Side-chain swaps in a nanobody modelled against RaiA

The nanobody covered the N-terminal segment, an adjoining strand and a helical face of RaiA, the ribosome-associated translation inhibitor from a Candidatus Woesearchaeota archaeon. All structures and binding effects described here came from computation rather than measurement.

Target sequence: MEPIQITGIKDLDEMEIESVNRLANRYYSKIQREIKNITSLTVHIKSYEKQGREKKYSVHVKVIAPTRIFVSTKTSDWDLEKALHKSFRDVIREMQHSLHTDDQHKKGR

Starting nanobody: QVQLQESGGGLVQAGGSLRLSCAASGSIVSISLTTWYRQAPGKQREWVATMSKSGRITYASSVEGRFTLSRDNAKNTVYLQMNSLKPEDTAVYYCNLLYRNFLYWGQGTQVTVSS

Predicted structure:
Amino acid sequence: MEPIQITGIKDLDEMEIESVNRLANRYYSKIQREIKNITSLTVHIKSYEKQGREKKYSVHVKVIAPTRIFVSTKTSDWDLEKALHKSFRDVIREMQHSLHTDDQHKKGR
Amino acid sequence: QVQLQESGGGLVQAGGSLRLSCAASGSIVSISLTTWYRQAPGKQREWVATMSKSGRITYASSVEGRFTLSRDNAKNTVYLQMNSLKPEDTAVYYCNLLYRNFLYWGQGTQVTVSS
Repeated sequence: MEPIQITGIKDLDEMEIESVNRLANRYYSKIQREIKNITSLTVHIKSYEKQGREKKYSVHVKVIAPTRIFVSTKTSDWDLEKALHKSFRDVIREMQHSLHTDDQHKKGR
Repeated sequence: QVQLQESGGGLVQAGGSLRLSCAASGSIVSISLTTWYRQAPGKQREWVATMSKSGRITYASSVEGRFTLSRDNAKNTVYLQMNSLKPEDTAVYYCNLLYRNFLYWGQGTQVTVSS
């Protein structure tokens, strides 16, 4: 079993780390249903503190499978959970698009 | 790489108690989060309880007041004490660790509560 790698958590508080854990595990299950034989899942979180203690979060998700790599690299939000949802949904959309294209090739003309 | 071992599952009558253990082969100071999940046949995995590195604990409402998380740092072990067990607590219980930036799962331990 390949572990999920999560980086950038040392600047997060414990409630944020709990959110990352829950969402990463939830979406990993969804990703496994989209494509078999996933080699790895990496979730990278960057946080940027602006004046006034506001934090913005950038989330990168990378999924590696035997013949494909899927990434989300342009998602951010002031709400960590929203940034995580955006990044995972972006990767899943990319995966679904790729599988639809493969289905068209295999089933088409 | 960390290895997880869940133990303590078994068959118990309703109203009884069990204590589950999640033992890790790594250093306890590297564990950022310990979470118990459970999965009954044909159902989605359900969150049960979470312990943070600092020892802050949260429980699912279905188990609050009946289940207690604790840990023994000397043994690198987190315990789930399950009291007042009900047939609906029947499931495979999984330990999940966030250890040095990786999420690890145990293989699960079966808990069966008979009426």

Numbering ran sequentially along each chain, without an antibody scheme, and residues are the nanobody's unless assigned to the target. Each variant was made from, and compared with, the best design so far.

The first variant combined Arg56→Glu in CDR2 with Asn96→Trp and Tyr104→Phe in CDR3, and predicted affinity decreased sharply. No reliable complex emerged. Arg56 had formed a salt bridge with target Glu18, which a glutamate might repel, while Asn96 had hydrogen-bonded to target Asn25 and Tyr104 had rested against target Pro3.

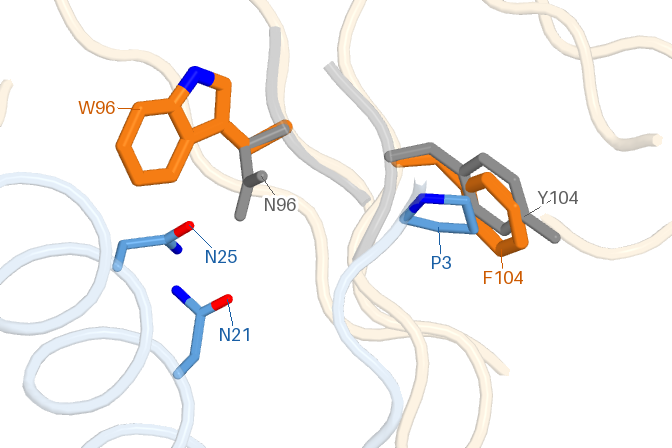
Asn96→Trp and Tyr104→Phe overlaid near target Pro3, Asn21 and Asn25, with old side chains gray, new ones orange and target residues blue. The close-ups each come from a single predicted structure, whose polar contacts are dashed; a bond that most other predictions lack is treated as absent in the text.

With Leu33→Phe in CDR1 and Phe102→Tyr and Leu103→Tyr in CDR3, the design ranked far lower. Its placement was uncertain. Leu33 had touched target Glu18 and Asn21, Phe102 target Pro3 and Gln5, and Leu103 target Ile4 and Ile6. A hydroxyl beside those isoleucines may have been costly.

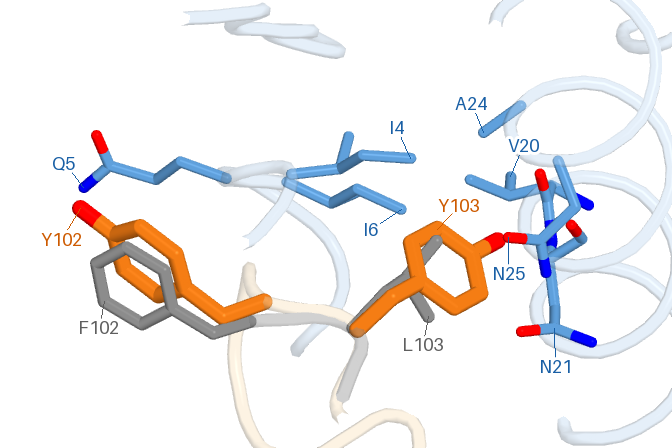
Leu103→Tyr and Phe102→Tyr overlaid near target Ile4, Gln5, Ile6 and Val20.

Pairing Ser52→Thr in CDR2 with Phe102→Tyr left predicted affinity about the same. Thr52 kept the hydrogen bond to target Glu14, and Tyr102 still lay against target Pro3 and Gln5. These conservative swaps preserved a hydroxyl and a flat ring, respectively.

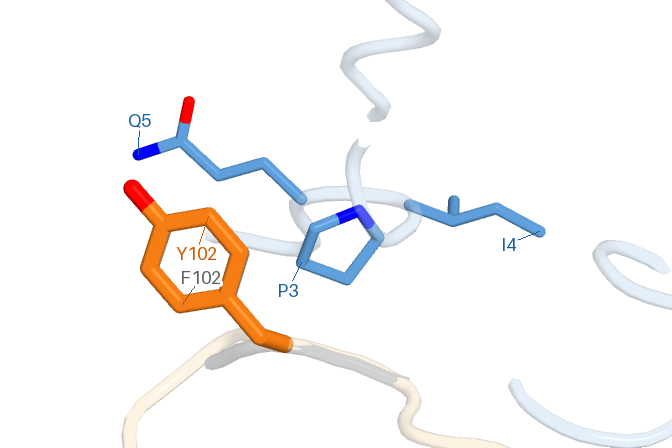
Phe102→Tyr beside target Pro3, Ile4 and Gln5.

The variant with Leu33→Val and Phe102→Val was predicted to bind much more weakly. Its pose could not be assigned with confidence. Both swaps shortened side chains, plausibly reducing coverage of target Glu18 and Asn21 on the helix and target Pro3 and Gln5 near the N-terminus.

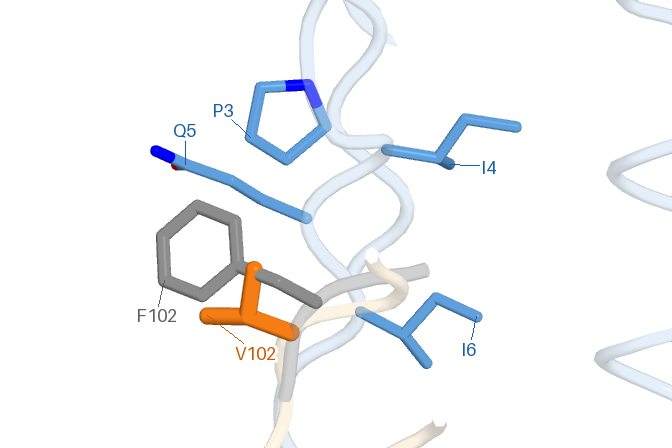
Phe102→Val beside target Pro3, Ile4, Gln5 and Ile6.

For Ser52→Thr with Leu103→Phe, predicted affinity increased greatly. Phe103 retained the backbone hydrogen bond to target Ile4 and the contacts with target Ile4 and Ile6, and additionally reached target Val20 and Asn21. Framework Tyr37 gained contact with target Asn25. Since the contacts at 52 were unchanged, the larger ring bridging strand and helix was the likelier cause, though it was not tested alone. Both swaps were carried forward.

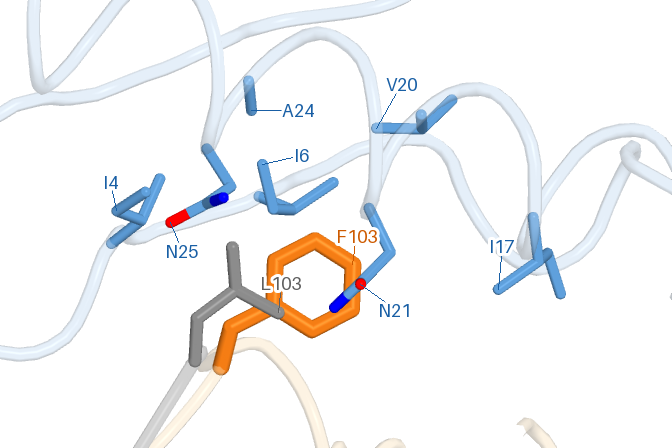
Leu103→Phe among target Ile4, Ile6, Val20 and Asn21.

The predicted effect of Thr52→Tyr, Asn101→Pro and Phe103→Arg was strongly negative. The complex was left unresolved. The backbone of Asn101, in CDR3, had hydrogen-bonded to that of target Ile6, and proline restricts the backbone and lacks an amide hydrogen. Arginine also brought charge to a largely nonpolar site, and tyrosine added bulk beside target Glu14.

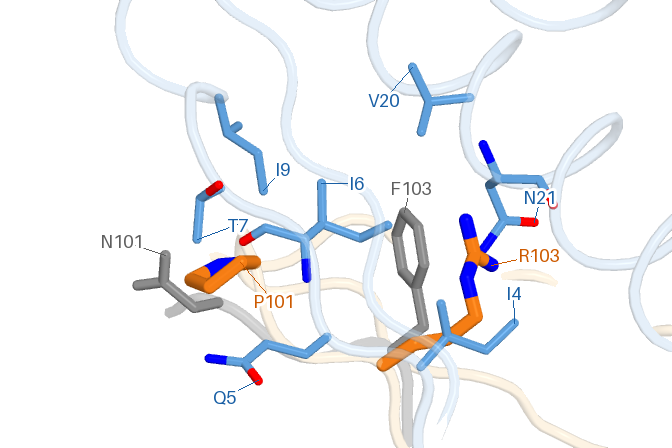
Phe103→Arg and Asn101→Pro overlaid near target Ile4, Ile6 and Val20.

A variant carrying Asn101→His and Phe102→Trp ranked much lower. His101 kept the backbone bond to target Ile6, and Trp102 added target Ile4 to its neighbours, while Leu33 lost touch with target Ile17. These modest changes did not explain so large a drop.

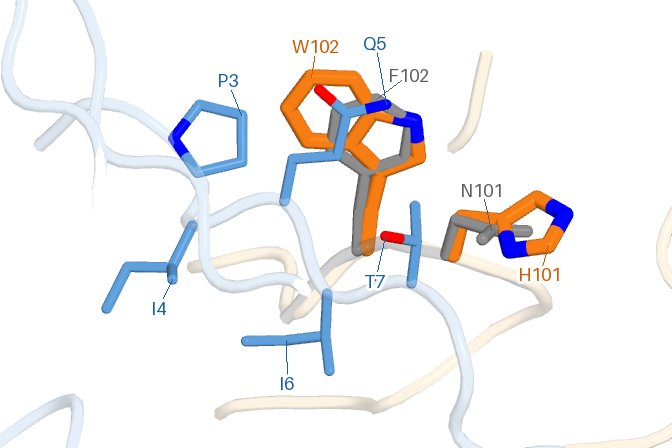
Phe102→Trp and Asn101→His along target Pro3, Ile4, Gln5 and Ile6.

Thr50→Asp in CDR2, together with Asn101→Leu and Phe103→Gly, greatly decreased predicted affinity. No dependable pose was found. Thr50 had lain against target Glu18, where aspartate would bring like charges together, and glycine removed the side chain that had spanned target Ile4, Ile6 and Val20.

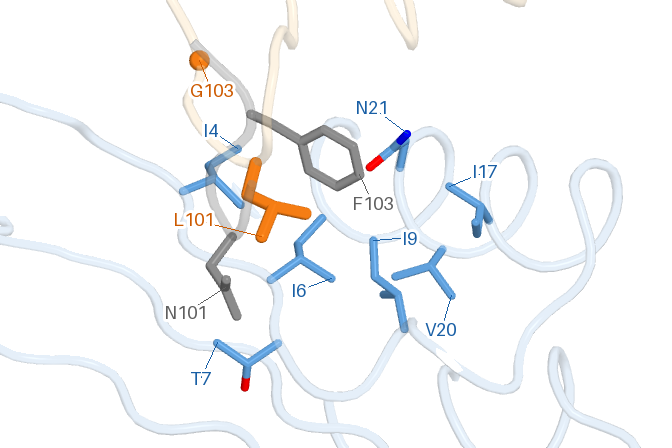
Phe103→Gly and Asn101→Leu near target Ile4, Ile6, Thr7 and Val20.

When Phe102→Trp accompanied Phe103→Val, the predicted effect was roughly neutral. Val103 held the backbone bond and both target isoleucines but fell short of target Val20 and Asn21, and Tyr37 lost target Asn21 and Asn25. Meanwhile Trp102 reached target Ile4, Asn101 touched target Thr7, and Leu98 of CDR3 shifted from target Ile9 to Ile6. Gains along the strand may have offset losses on the helix. The tolerance of Trp102 here also cast suspicion on the earlier His101. Neither swap was kept.

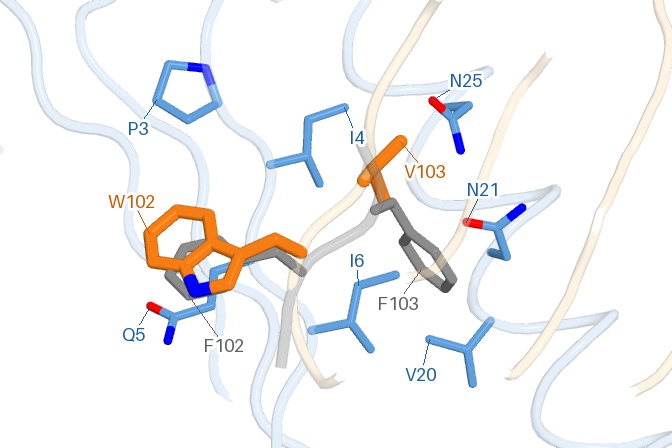
Phe103→Val and Phe102→Trp near target Pro3, Ile4, Ile6 and Val20.

Leu33→Gln and Thr35→Pro in CDR1, with Thr58→Tyr in CDR2, gave a variant predicted to bind far more weakly. Its position on the target was unclear. Glutamine replaced a nonpolar contact with target Ile17, and tyrosine displaced the small hydroxyl side chain bonded to target Glu18. Thr35 had only grazed target Asn21, but proline could have distorted the nanobody's own strand.

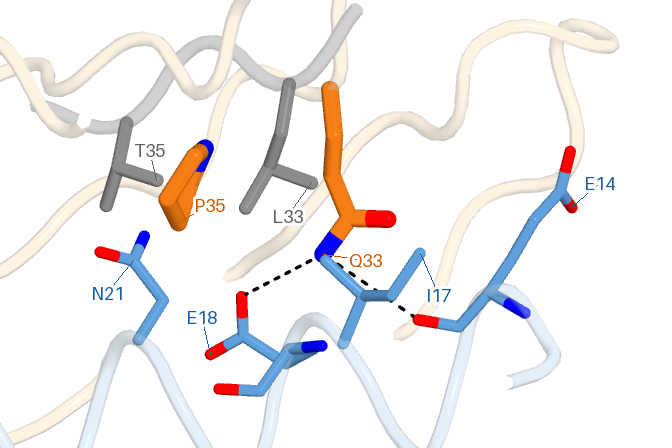
Leu33→Gln and Thr35→Pro near target Ile17, Glu18 and Asn21.

Combining Ser54→Trp in CDR2 with Phe102→Tyr and Phe103→Arg ranked far lower. The modelled arrangement was unreliable. Ser54 had hydrogen-bonded to target Glu14 through both backbone and side chain. As Tyr102 had been tolerated before, losing that hydroxyl or placing charge near target Ile4 and Ile6 seemed more likely responsible.

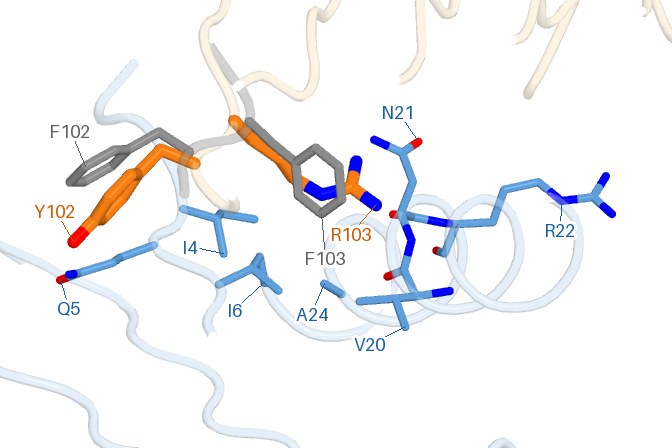
Phe103→Arg and Phe102→Tyr overlaid near target Ile4, Gln5, Ile6 and Val20.

Predicted affinity increased with Leu33→Phe, the neighbouring Thr34→Val, and Thr58→Ser. Phe33 lay against target Ile17 and Glu18 but gave up target Asn21, Ser58 preserved the hydrogen bond to target Glu18, and Val34 made no stable target contact. The backbone of Lys53 in CDR2 gained a hydrogen bond to target Glu14, suggesting a better-seated loop, although no single swap could be credited. All three were carried forward. With Phe33 and Tyr102 each tolerated elsewhere, Tyr103 became the main suspect in the second variant.

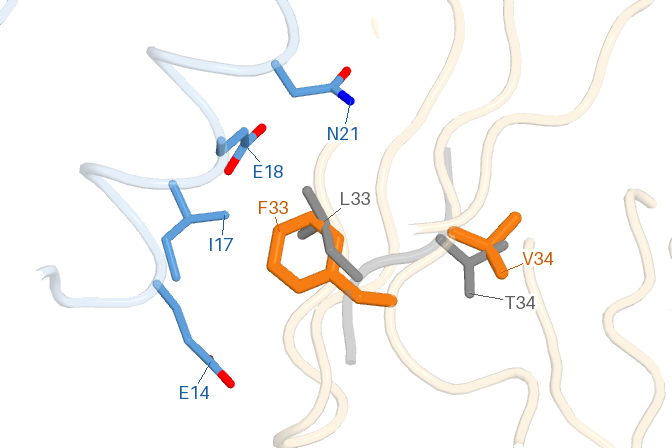
Leu33→Phe and Thr34→Val near target Glu14, Ile17, Glu18 and Asn21.

The pair Ser54→Trp and Leu98→Tyr had a strongly negative predicted effect. No convincing complex was obtained. Large rings may have crowded both the serine's site at target Glu14 and the leucine's nonpolar contact with target Ile9.

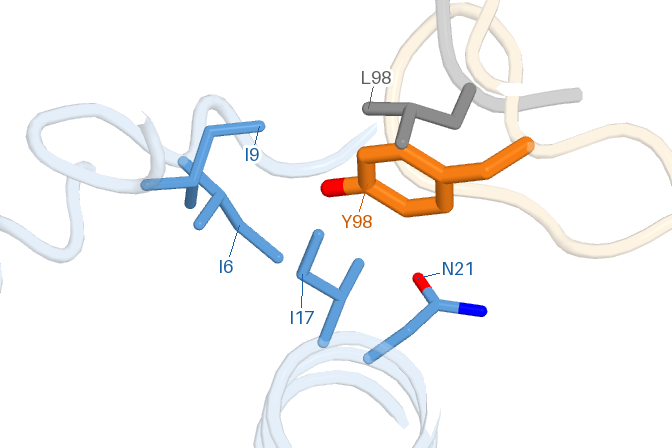
Leu98→Tyr near target Ile6, Ile9, Ile17 and Asn21.

With Thr52→Tyr and Ser54→His, the nanobody was predicted to bind much more weakly. Tyr52 spread over target Glu14, Met15 and Glu18, but both positions lost their side-chain hydrogen bonds to target Glu14, leaving the backbone bond from 54. Phe33, Tyr37 and framework Arg45 also lost contact with target Glu18, Asn25 and Met1, respectively. Broader coverage apparently could not replace small hydroxyls around the carboxylate.

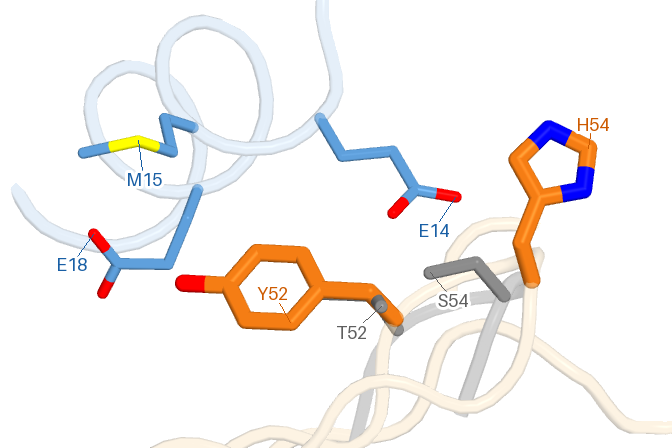
Thr52→Tyr and Ser54→His beside target Glu14, Met15 and Glu18.

Introducing Thr50→Leu, Ser54→Pro and Asn101→Leu decreased predicted affinity steeply. The binding geometry remained undetermined. Proline removed both the hydroxyl and the amide hydrogen available to target Glu14, while the leucines replaced polar residues beside target Glu18 and Ile6.

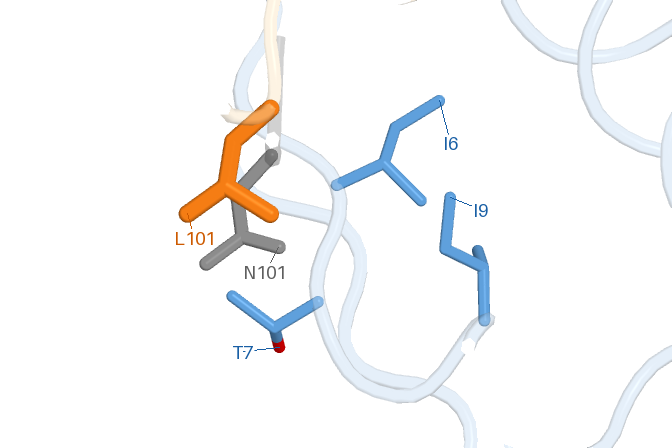
Asn101→Leu near target Ile6, Thr7 and Ile9.

Arg56→His, Asn101→Val and Phe102→Ser together ranked much lower. Arg56 had by then only brushed target Glu14 and Met15, and His56 settled against the methionine. Val101 met target Lys10, Ser102 had no lasting contact, and the backbone bonds to target Ile6 and Ile4 both disappeared, as did the contacts of framework Arg45 and Tyr94 with target Met1. CDR3 appeared to have slipped off the strand, which new contacts with target Glu14, Ile17 and Ser29 did not offset.

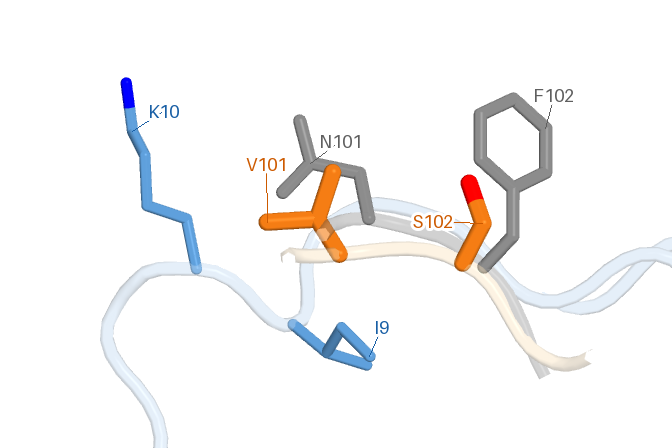
Asn101→Val and Phe102→Ser near target Ile9 and Lys10, with the earlier nanobody laid onto the new pose.

For Thr50→Asp with Asn101→Ser, the predicted effect was strongly negative. The pose was uncertain. Aspartate again risked repelling target Glu18, and serine may have altered the loop shape supporting the backbone bond to target Ile6.

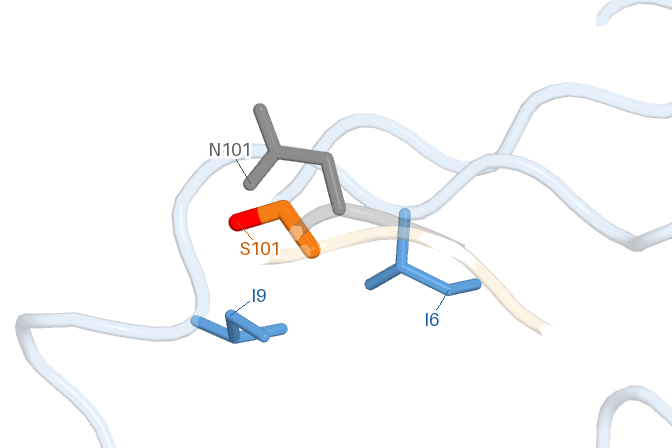
Asn101→Ser overlaid near target Ile6 and Ile9.

The best design overall carried Leu33→Phe, Thr34→Val, Ser52→Thr, Thr58→Ser and Leu103→Phe. It was predicted to bind far more tightly than the starting nanobody, with a confidently modelled interface.

Final nanobody: QVQLQESGGGLVQAGGSLRLSCAASGSIVSISFVTWYRQAPGKQREWVATMTKSGRISYASSVEGRFTLSRDNAKNTVYLQMNSLKPEDTAVYYCNLLYRNFFYWGQGTQVTVSS

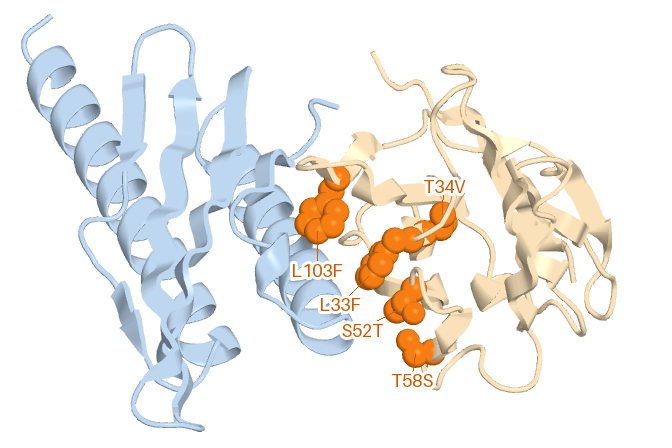
The final complex, with the target pale blue, the nanobody pale orange and the side chains that differ from the start shown as orange spheres.

On this target, the predictions favored CDR3 pairing its backbone at 101 and 103 with target Ile6 and Ile4. They favored an aromatic ring at 102 over target Pro3 and Gln5, and a nonpolar side chain at 103, with phenylalanine also reaching target Ile17, Val20 and Asn21 in the final design. Along the helix, they favored small hydroxyl residues at 52 and 54 for target Glu14 and at 58 for target Glu18, leucine or phenylalanine at 33, and the original Thr50 and Leu98. Tyr37 and Asn96 supplied hydrogen bonds to the target's helical asparagines, while Arg45, Tyr94 and Trp105 met target Met1.

The predictions disfavored variants with acidic residues near target Glu18, bulky rings at 52 or 54, proline at contact positions, small residues at 102, or arginine, tyrosine or glycine at 103. Every variant that replaced Asn101 also ranked far lower. Because swaps were always made in combination, these preferences for individual positions remained inferences.